Mutations in a minibinder against a Sphingomonas winged helix-turn-helix protein

The target was a winged helix-turn-helix domain-containing protein from unclassified Sphingomonas.

Target sequence: MGSSAPSIEDRFAHGEESVVRVGDLELDLHRYRVRRAGSSVPITAMQCRLLRYLMERPSTVVSRKRLLRDLWEDEALDEGTVTAGIVRLRRALGMVGGPDLIRNVRGQGYRFVADPDS

Starting binder sequence: LEEFVEAIKKLTDDQLEELAKYAKERAEEKGVPSSSLEEAVEALKDFRELLLNYPDADDEDIEDGFKHVVKKMGLDEDDLEEVLAYIRSLLSQ

The predicted pose of the binder on its target:
């Protein structure tokens, strides 16, 4: 059970390190694009980092403080940076029909919803 | 805060641009650094979108978004009354 046992590589080997899939949403880490239901749109590098972070933790609520700390690395930034980032990411996802894939959990943060009906 | 929130929801894209220009001119008059005009406009549009399109936004989202927008415009909370007066003038047109 060394450091190489079912590790990060095994968990994300699906899609060969360049694509993350959850449900019908496909995130291309190499090209910075999201694809869904035959539509594809470019996203920024920050949007890609944010979406990947949430997609890797499906159905898990991630606080604004945790997102800020882990993704923006600048202690001078405030949590409103996260709020704006989520708005912009939801806008980009709406271009492929999926703004409801990210949900606010009141007072706690955000989560990625693989099944919009849940 | 509540008056600002309700006012922002009513502004058109063009009026948000006018607000951002007003704020940038005011910050320059005070010698206060501010974000680019485009960054301020985008921050205002993001905040309005939060208020109009995401009913799941909670008080923390709204408060944090307000502070973010104010920072991008180069203003502080002490400027709020003057900014609200300007917004009211935009809405009366």
């Amino acid at each position: 059970m060394g450091s190489s046992a079912p590790s990060i590589e095994d968990r994300f080997a699906h899609g060969e390190e360049s694509v993350v899939r959850v449900g019908d949403l496909e995130l291309d880490l190499h090209r910075y694009r999201v694809r869904r239901a035959g539509s594809s749109v470019p996203i920024t590098a920050m949007q890609c980092r944010l979406l990947r972070y949430l997609m890797e933790r499906p159905s898990t609520v991630v606080s604004r403080k945790r997102l800020l700390r882990d993704l923006w690395e600048d202690e001078a930034l405030d949590e409103g940076t996260v709020t704006a980032g989520i708005v912009r990411l939801r806008r980009a996802l709406g271009m492929v029909g999926g703004p409801d894939l990210i949900r606010n959990v009141r007072g706690q943060g955000y989560r990625f919803v693989a099944d919009p009906d849940s | 805060l509540e008056e600002f929130v309700e006012a922002i929801k009513k502004l058109t894209d063009d009026q948000l641009e006018e607000l951002a220009k007003y704020a940038k001119e005011r910050a320059e008059e005070k010698g206060v650094p501010s974000s680019s005009l485009e960054e301020a406009v985008e921050a205002l549009k993001d905040f309005r979108e939060l208020l109009l399109n995401y009913p799941d936004a909670d008080d923390e989202d709204i408060e944090d978004g307000f502070k973010h927008v104010v920072k991008k415009m180069g203003l502080d909370e002490d400027d709020l009354e003057e900014v609200l007066a300007y917004i009211r003038s935009l809405l009366s047109q």

All structures and effects on binding were predicted by computer rather than measured.

1. The binder mutant L50E/D61R ranked far worse than the starting design, which remained the incumbent. L50 had rested against target T83 and V87, while D61 had formed a salt bridge with target R64 and hydrogen bonds with T83, N104 and Y110. The mutant could not be placed reliably, but an arginine facing target R64 would probably be repelled.

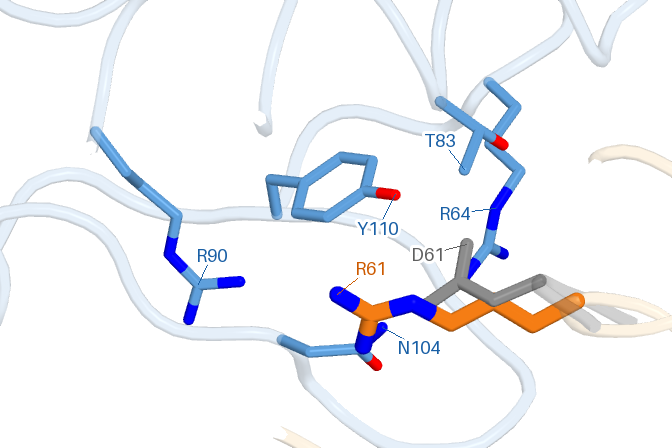
D61R laid onto the incumbent's pose, with the old side chain gray, the new one orange, and target R64, T83, R90, N104 and Y110 blue. Throughout, dashed lines are the polar contacts of just the one model drawn; a bond that most other predictions lack is treated as absent in the text.

2. Y54D with E60Y was disfavored by the calculation. In the incumbent, loop residue Y54 lay against target R90, and E60 paired with target R64. No dependable pose emerged, so the loss of the aromatic contact and the loss of the salt bridge both remained possible causes.

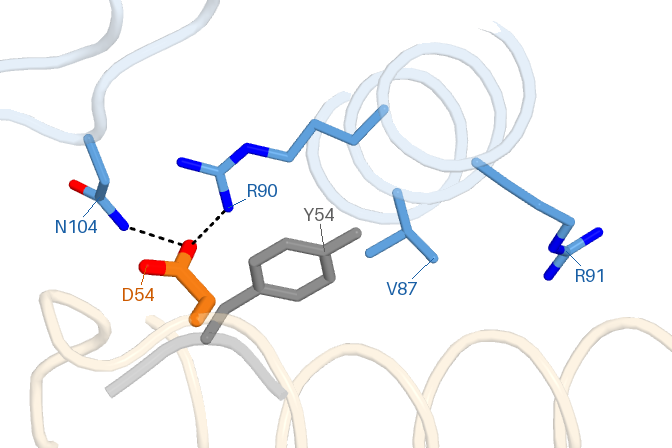
Y54D with target V87, R90, R91 and N104.

3. The loop mutations A57V and D58N ranked far worse. The backbone of A57 had hydrogen-bonded to target R106, and D58 had paired with target R64, leaned on R106 and bonded to the G107 backbone. The new arrangement was uncertain; removing the charge or crowding the loop with a branched valine may have been responsible.

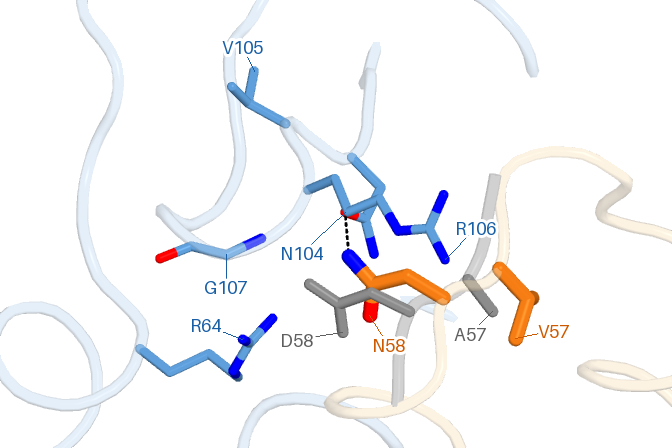
D58N and A57V with target R64, R106 and G107.

4. The calculation strongly disfavored E49G/Y54N/H68W and gave it no trustworthy pose. E49 had contacted target V87 and R91, Y54 target R90, and H68 target G80 and T81. Glycine removed a salt-bridging group and tends to weaken helices, while tryptophan may have been too large to sit against target G80.

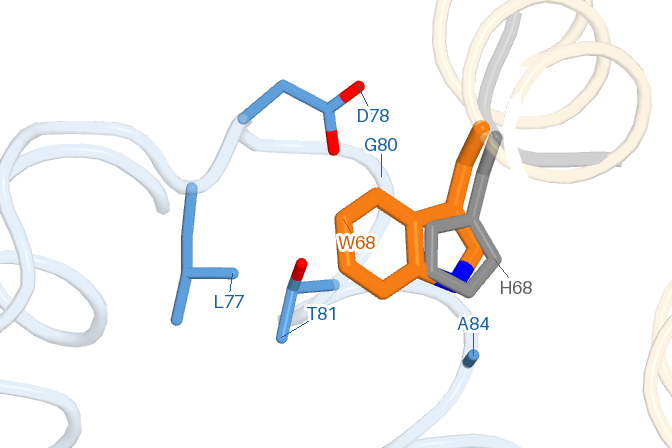
H68W laid onto the incumbent's pose, with target D78, G80 and T81.

5. E60Y together with D61Y ranked far worse. Both acids, on binder helix 4, had formed salt bridges with target R64. The mutant's contacts could not be established, but two bulky, neutral rings presumably compensated poorly for that arginine's charge.

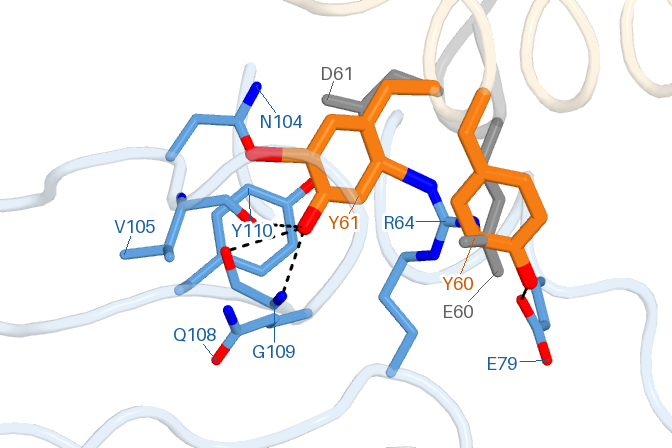
D61Y and E60Y with target R64, E79, N104 and Y110.

6. E49Y/D61W was heavily disfavored. It removed the charges that had paired E49 with target R91 and D61 with target R64, and no reliable complex was predicted. Tryptophan was also unlikely to replace the hydrogen bonds that the small carboxylate had accepted.

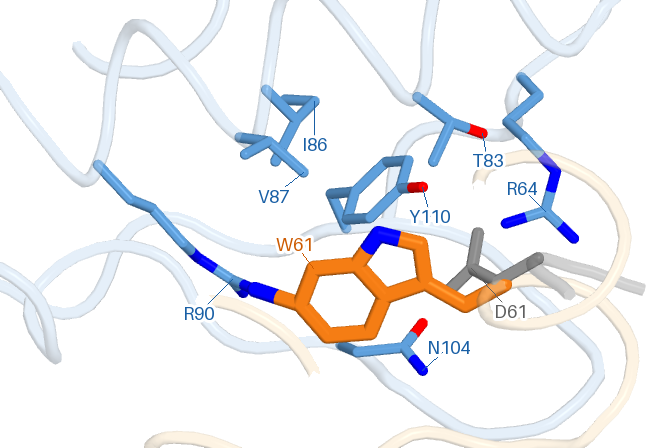
D61W with target R64, T83, R90, N104 and Y110.

7. The triple mutant E42P/D46K/L50V ranked far worse, with an uncertain pose. On binder helix 3, E42 had only grazed target R88, D46 had bridged target R88 and R91, and L50 had covered target T83 and V87. Charge reversal beside two arginines, a proline within a helix and a shorter hydrophobic side chain were all plausible liabilities.

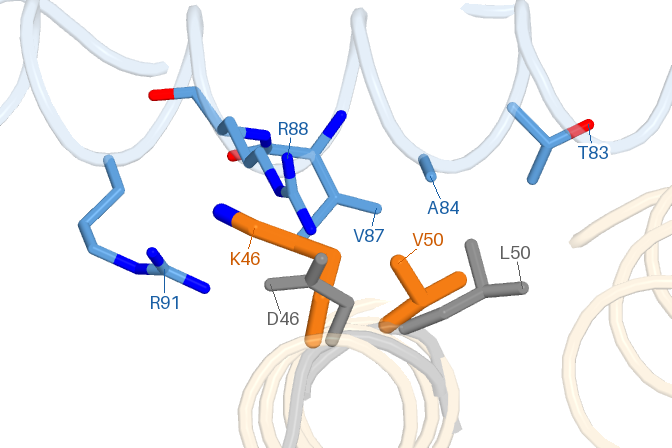
D46K and L50V laid onto the incumbent's pose, with target T83, V87, R88 and R91.

8. D64S with K71R was favored by the calculation and became the incumbent. D64 had placed a negative charge near target E79; serine kept that contact without the charge and hydrogen-bonded to target T83. K71 had scarcely reached the target, whereas R71 formed a salt bridge with target D78. Together these gains apparently outweighed lost contacts from binder L50 and D61 to target T83, and looser packing of E60 against target R64.

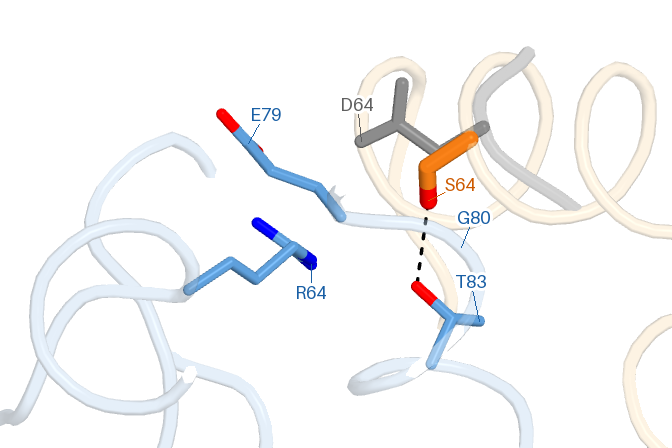
D64S with target R64, E79, G80 and T83.

9. D61W/H68Q ranked far worse than the new incumbent. D61 had engaged target R64, T83, N104 and Y110, and H68 had sat against target G80. The mutant had no credible pose. It shared D61W with mutant 6, which cast suspicion on the tryptophan, although neither mutant isolated it.

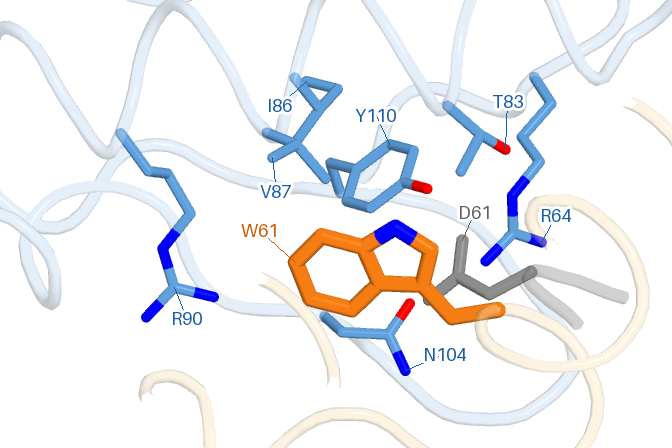
D61W with target R64, T83, R90, N104 and Y110.

10. The calculation disfavored L50W with G65D. W50 kept leucine's contact with target V87 and added T83 and Y110, while D65 bonded to target R64 and T83 where glycine had made little contact. Binder N53 and Y54 also gained contacts. However, D56 lost its bonds to target R90 and N104, and D46 its packing against target R88, suggesting that the larger residues were accommodated at a cost elsewhere.

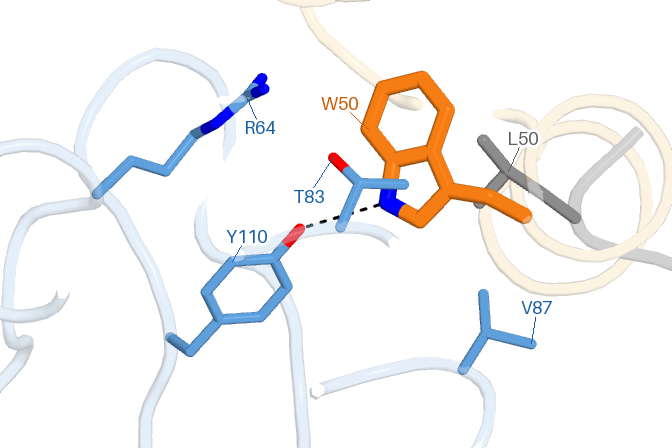
L50W with target R64, T83, V87 and Y110.

11. Y54H/D56N ranked worse. Histidine preserved tyrosine's contact with target R90 and also reached V87. D56 had formed a salt bridge with target R90 and a hydrogen bond to the N104 backbone, but asparagine merely brushed N104, making that loss the likelier explanation.

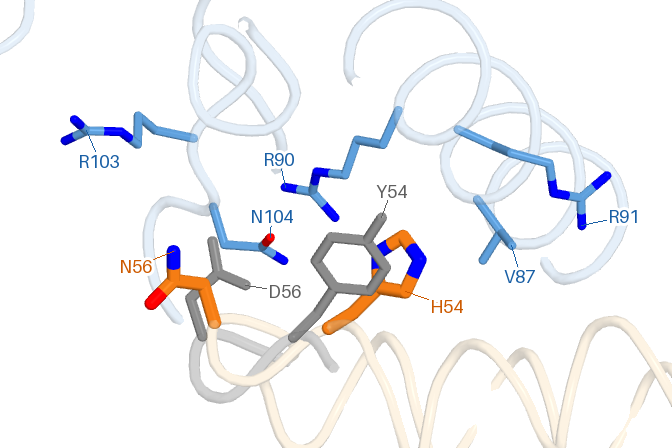
Y54H and D56N with target V87, R90 and N104.

12. L50Q combined with K67A was disfavored. Q50 lay against target V87 as leucine had, and A67 gave up only a marginal contact with target D78, against which binder R71 now packed. These small changes in contact did not explain the result.

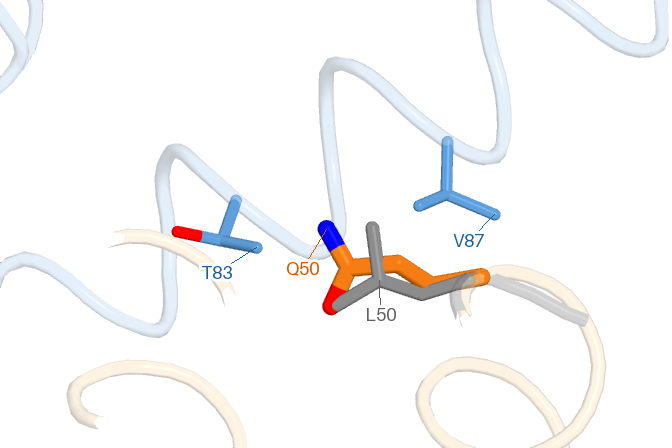
L50Q with target T83 and V87.

13. The mutant D56S/E60M ranked worse. Serine kept none of the contacts that D56 had made with target R90 and N104. Methionine touched target G107 and removed a like charge near target E79, but forfeited the salt bridge to R64. As in mutant 11, losing the acid at binder position 56 may have contributed.

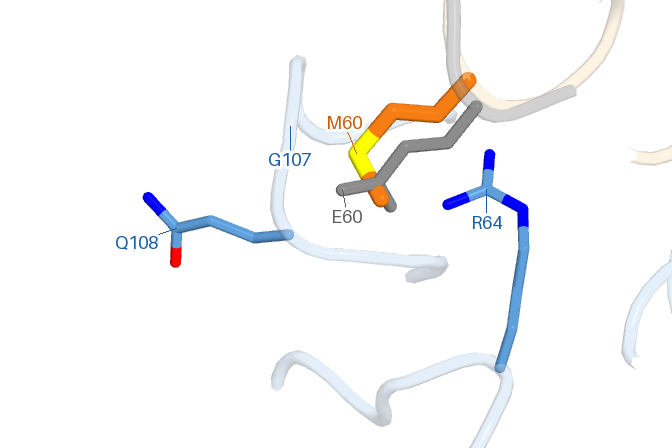
E60M with target R64, G107 and Q108.

14. Y54P with D61E was disfavored by the calculation. Proline lost tyrosine's contact with target R90. E61 retained the hydrogen bonds to target N104 and Y110 but not the salt bridge to R64. Binder D58 also released target R64 and bonded to N104, which binder D56 no longer held. Weaker pairing with target R64 was one possible cost.

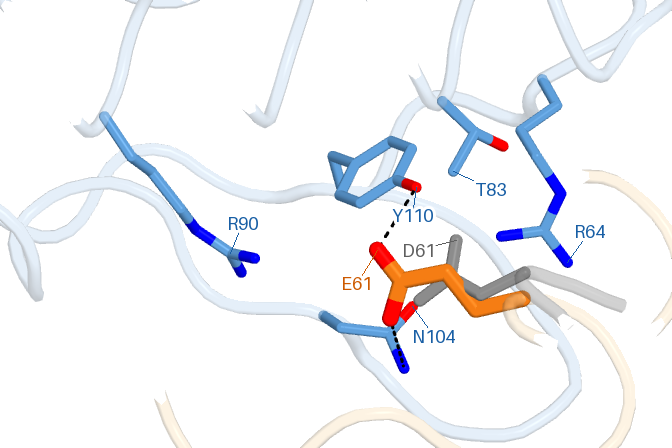
D61E with target R64, T83, R90, N104 and Y110.

15. E60S/G65L ranked better and was carried forward. Leucine packed against target T83 and A84, where glycine had barely reached T83. Serine replaced the salt bridge to target R64 with a hydrogen bond and removed a negative charge near target E79, although binder D58 lost its own bridge to R64. Added nonpolar packing, reduced repulsion or a steadier helix could each have helped.

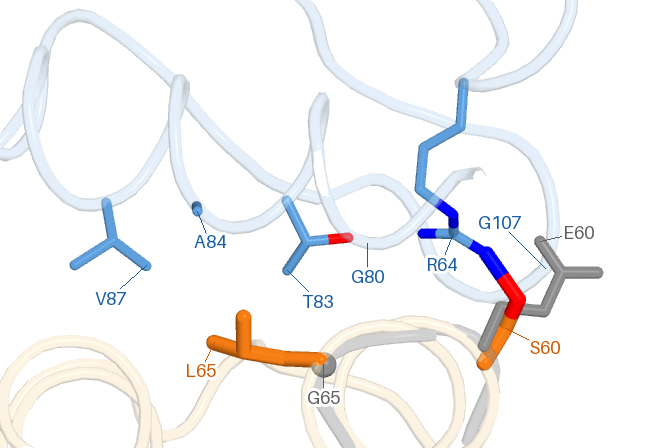
G65L and E60S with target R64, T83 and A84.

16. The calculation disfavored D46Y/E49M. Y46 packed on target V87 and R88 and hydrogen-bonded to the latter, while M49 kept glutamate's packing on target V87 and R91. The salt bridges from both positions disappeared, however, suggesting that neutral contacts were a poor substitute for acids beside these arginines.

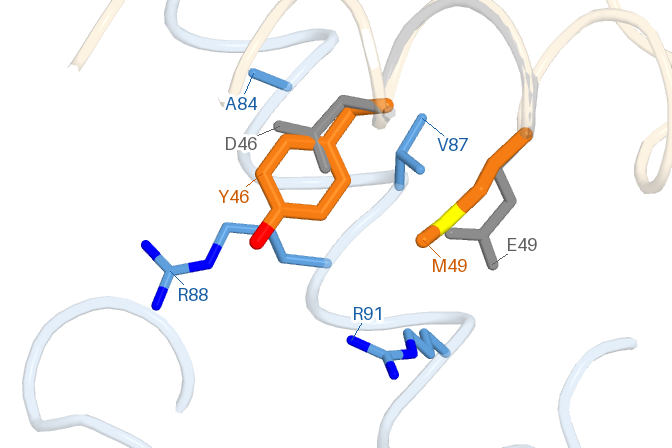
D46Y and E49M with target V87, R88 and R91.

17. Y54P/D61E, now made in the incumbent carrying S60 and L65, ranked about level with it and was not retained. Proline again lost contact with target R90, but this time E61 exchanged aspartate's salt bridge to target R64 for one to R90, while still bonding to N104 and Y110. That new bridge may explain why the pair cost less than in mutant 14.

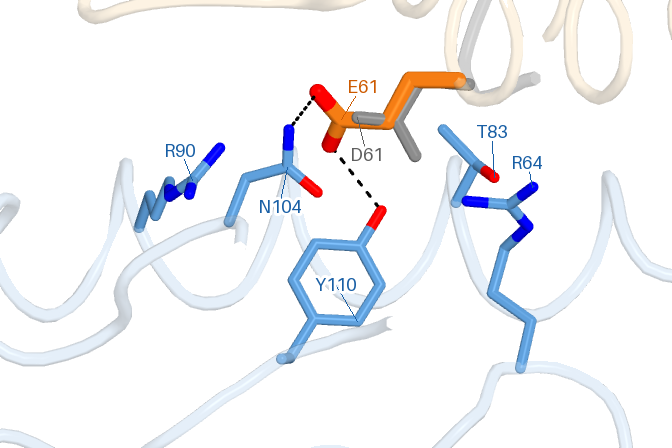
D61E with target R64, T83, R90, N104 and Y110.

18. A43S/D61E/L90A was favored and became the incumbent. S43 hydrogen-bonded to target R88, where alanine had made no stable contact, and binder E39 and E42 gained contacts with the same arginine. E61 again switched from target R64 to R90, now with binder Y54 intact, while D56 lost its bonds to target R90 and N104. Binder position 90 had no steady contact before or after. The gain could not be assigned to any one mutation.

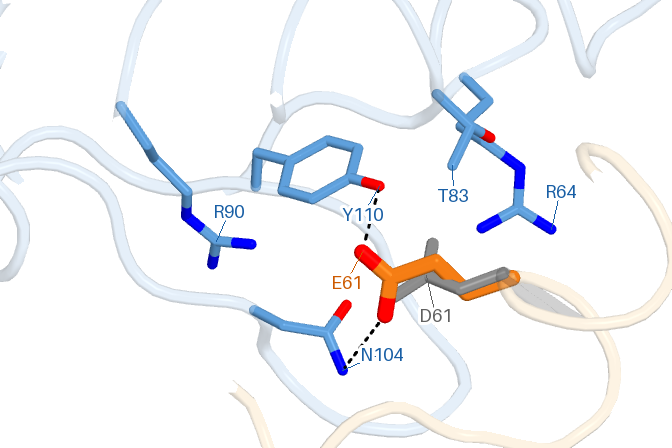
D61E with target R64, T83, R90, N104 and Y110.

Mutant 18 was the best design overall. It carried A43S, E60S, D61E, D64S, G65L, K71R and L90A, ranked far better than the starting design, and had a confidently predicted interface.

Final binder sequence: LEEFVEAIKKLTDDQLEELAKYAKERAEEKGVPSSSLEEAVESLKDFRELLLNYPDADDSEIESLFKHVVRKMGLDEDDLEEVLAYIRSALSQ

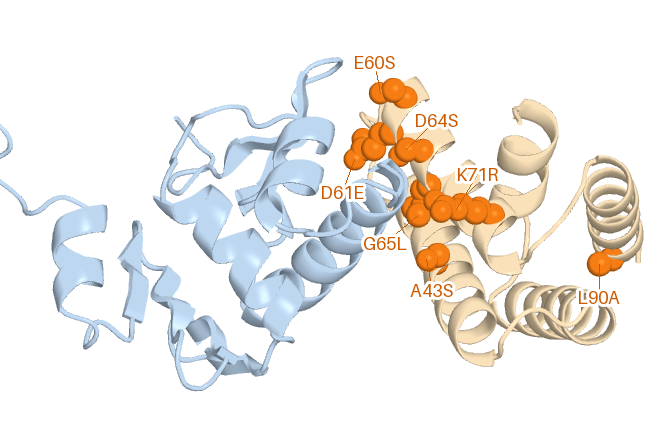
The final complex, with the target pale blue, the binder pale orange, and side chains that differ from the start as orange spheres.

Overall, the predictions favored a binder that met the target's arginines with acids. On helix 3, E39, E42, D46 and E49 paired with target R88 or R91, supported by a hydrogen bond from S43. On helix 4, an acid at position 61 joined target N104 and Y110 to a nearby arginine, with the outcome for glutamate depending on the accompanying mutations. The connecting loop fared best with aromatic Y54 and acidic D56 and D58.

Elsewhere, the favored designs placed leucines at binder positions 50 and 65 against target V87, T83 and A84. Toward the target's acidic D78 and E79, they carried small neutral serines at 60 and 64, histidine at 68 and arginine at 71.

The predictions argued against basic or aromatic residues at binder positions 46 and 61, removal of the acids at 49, 56 and 58, and replacement of L50. Added contacts did not guarantee a better ranking when existing salt bridges were lost. Because every mutant combined mutations, these preferences at single positions remained inferences.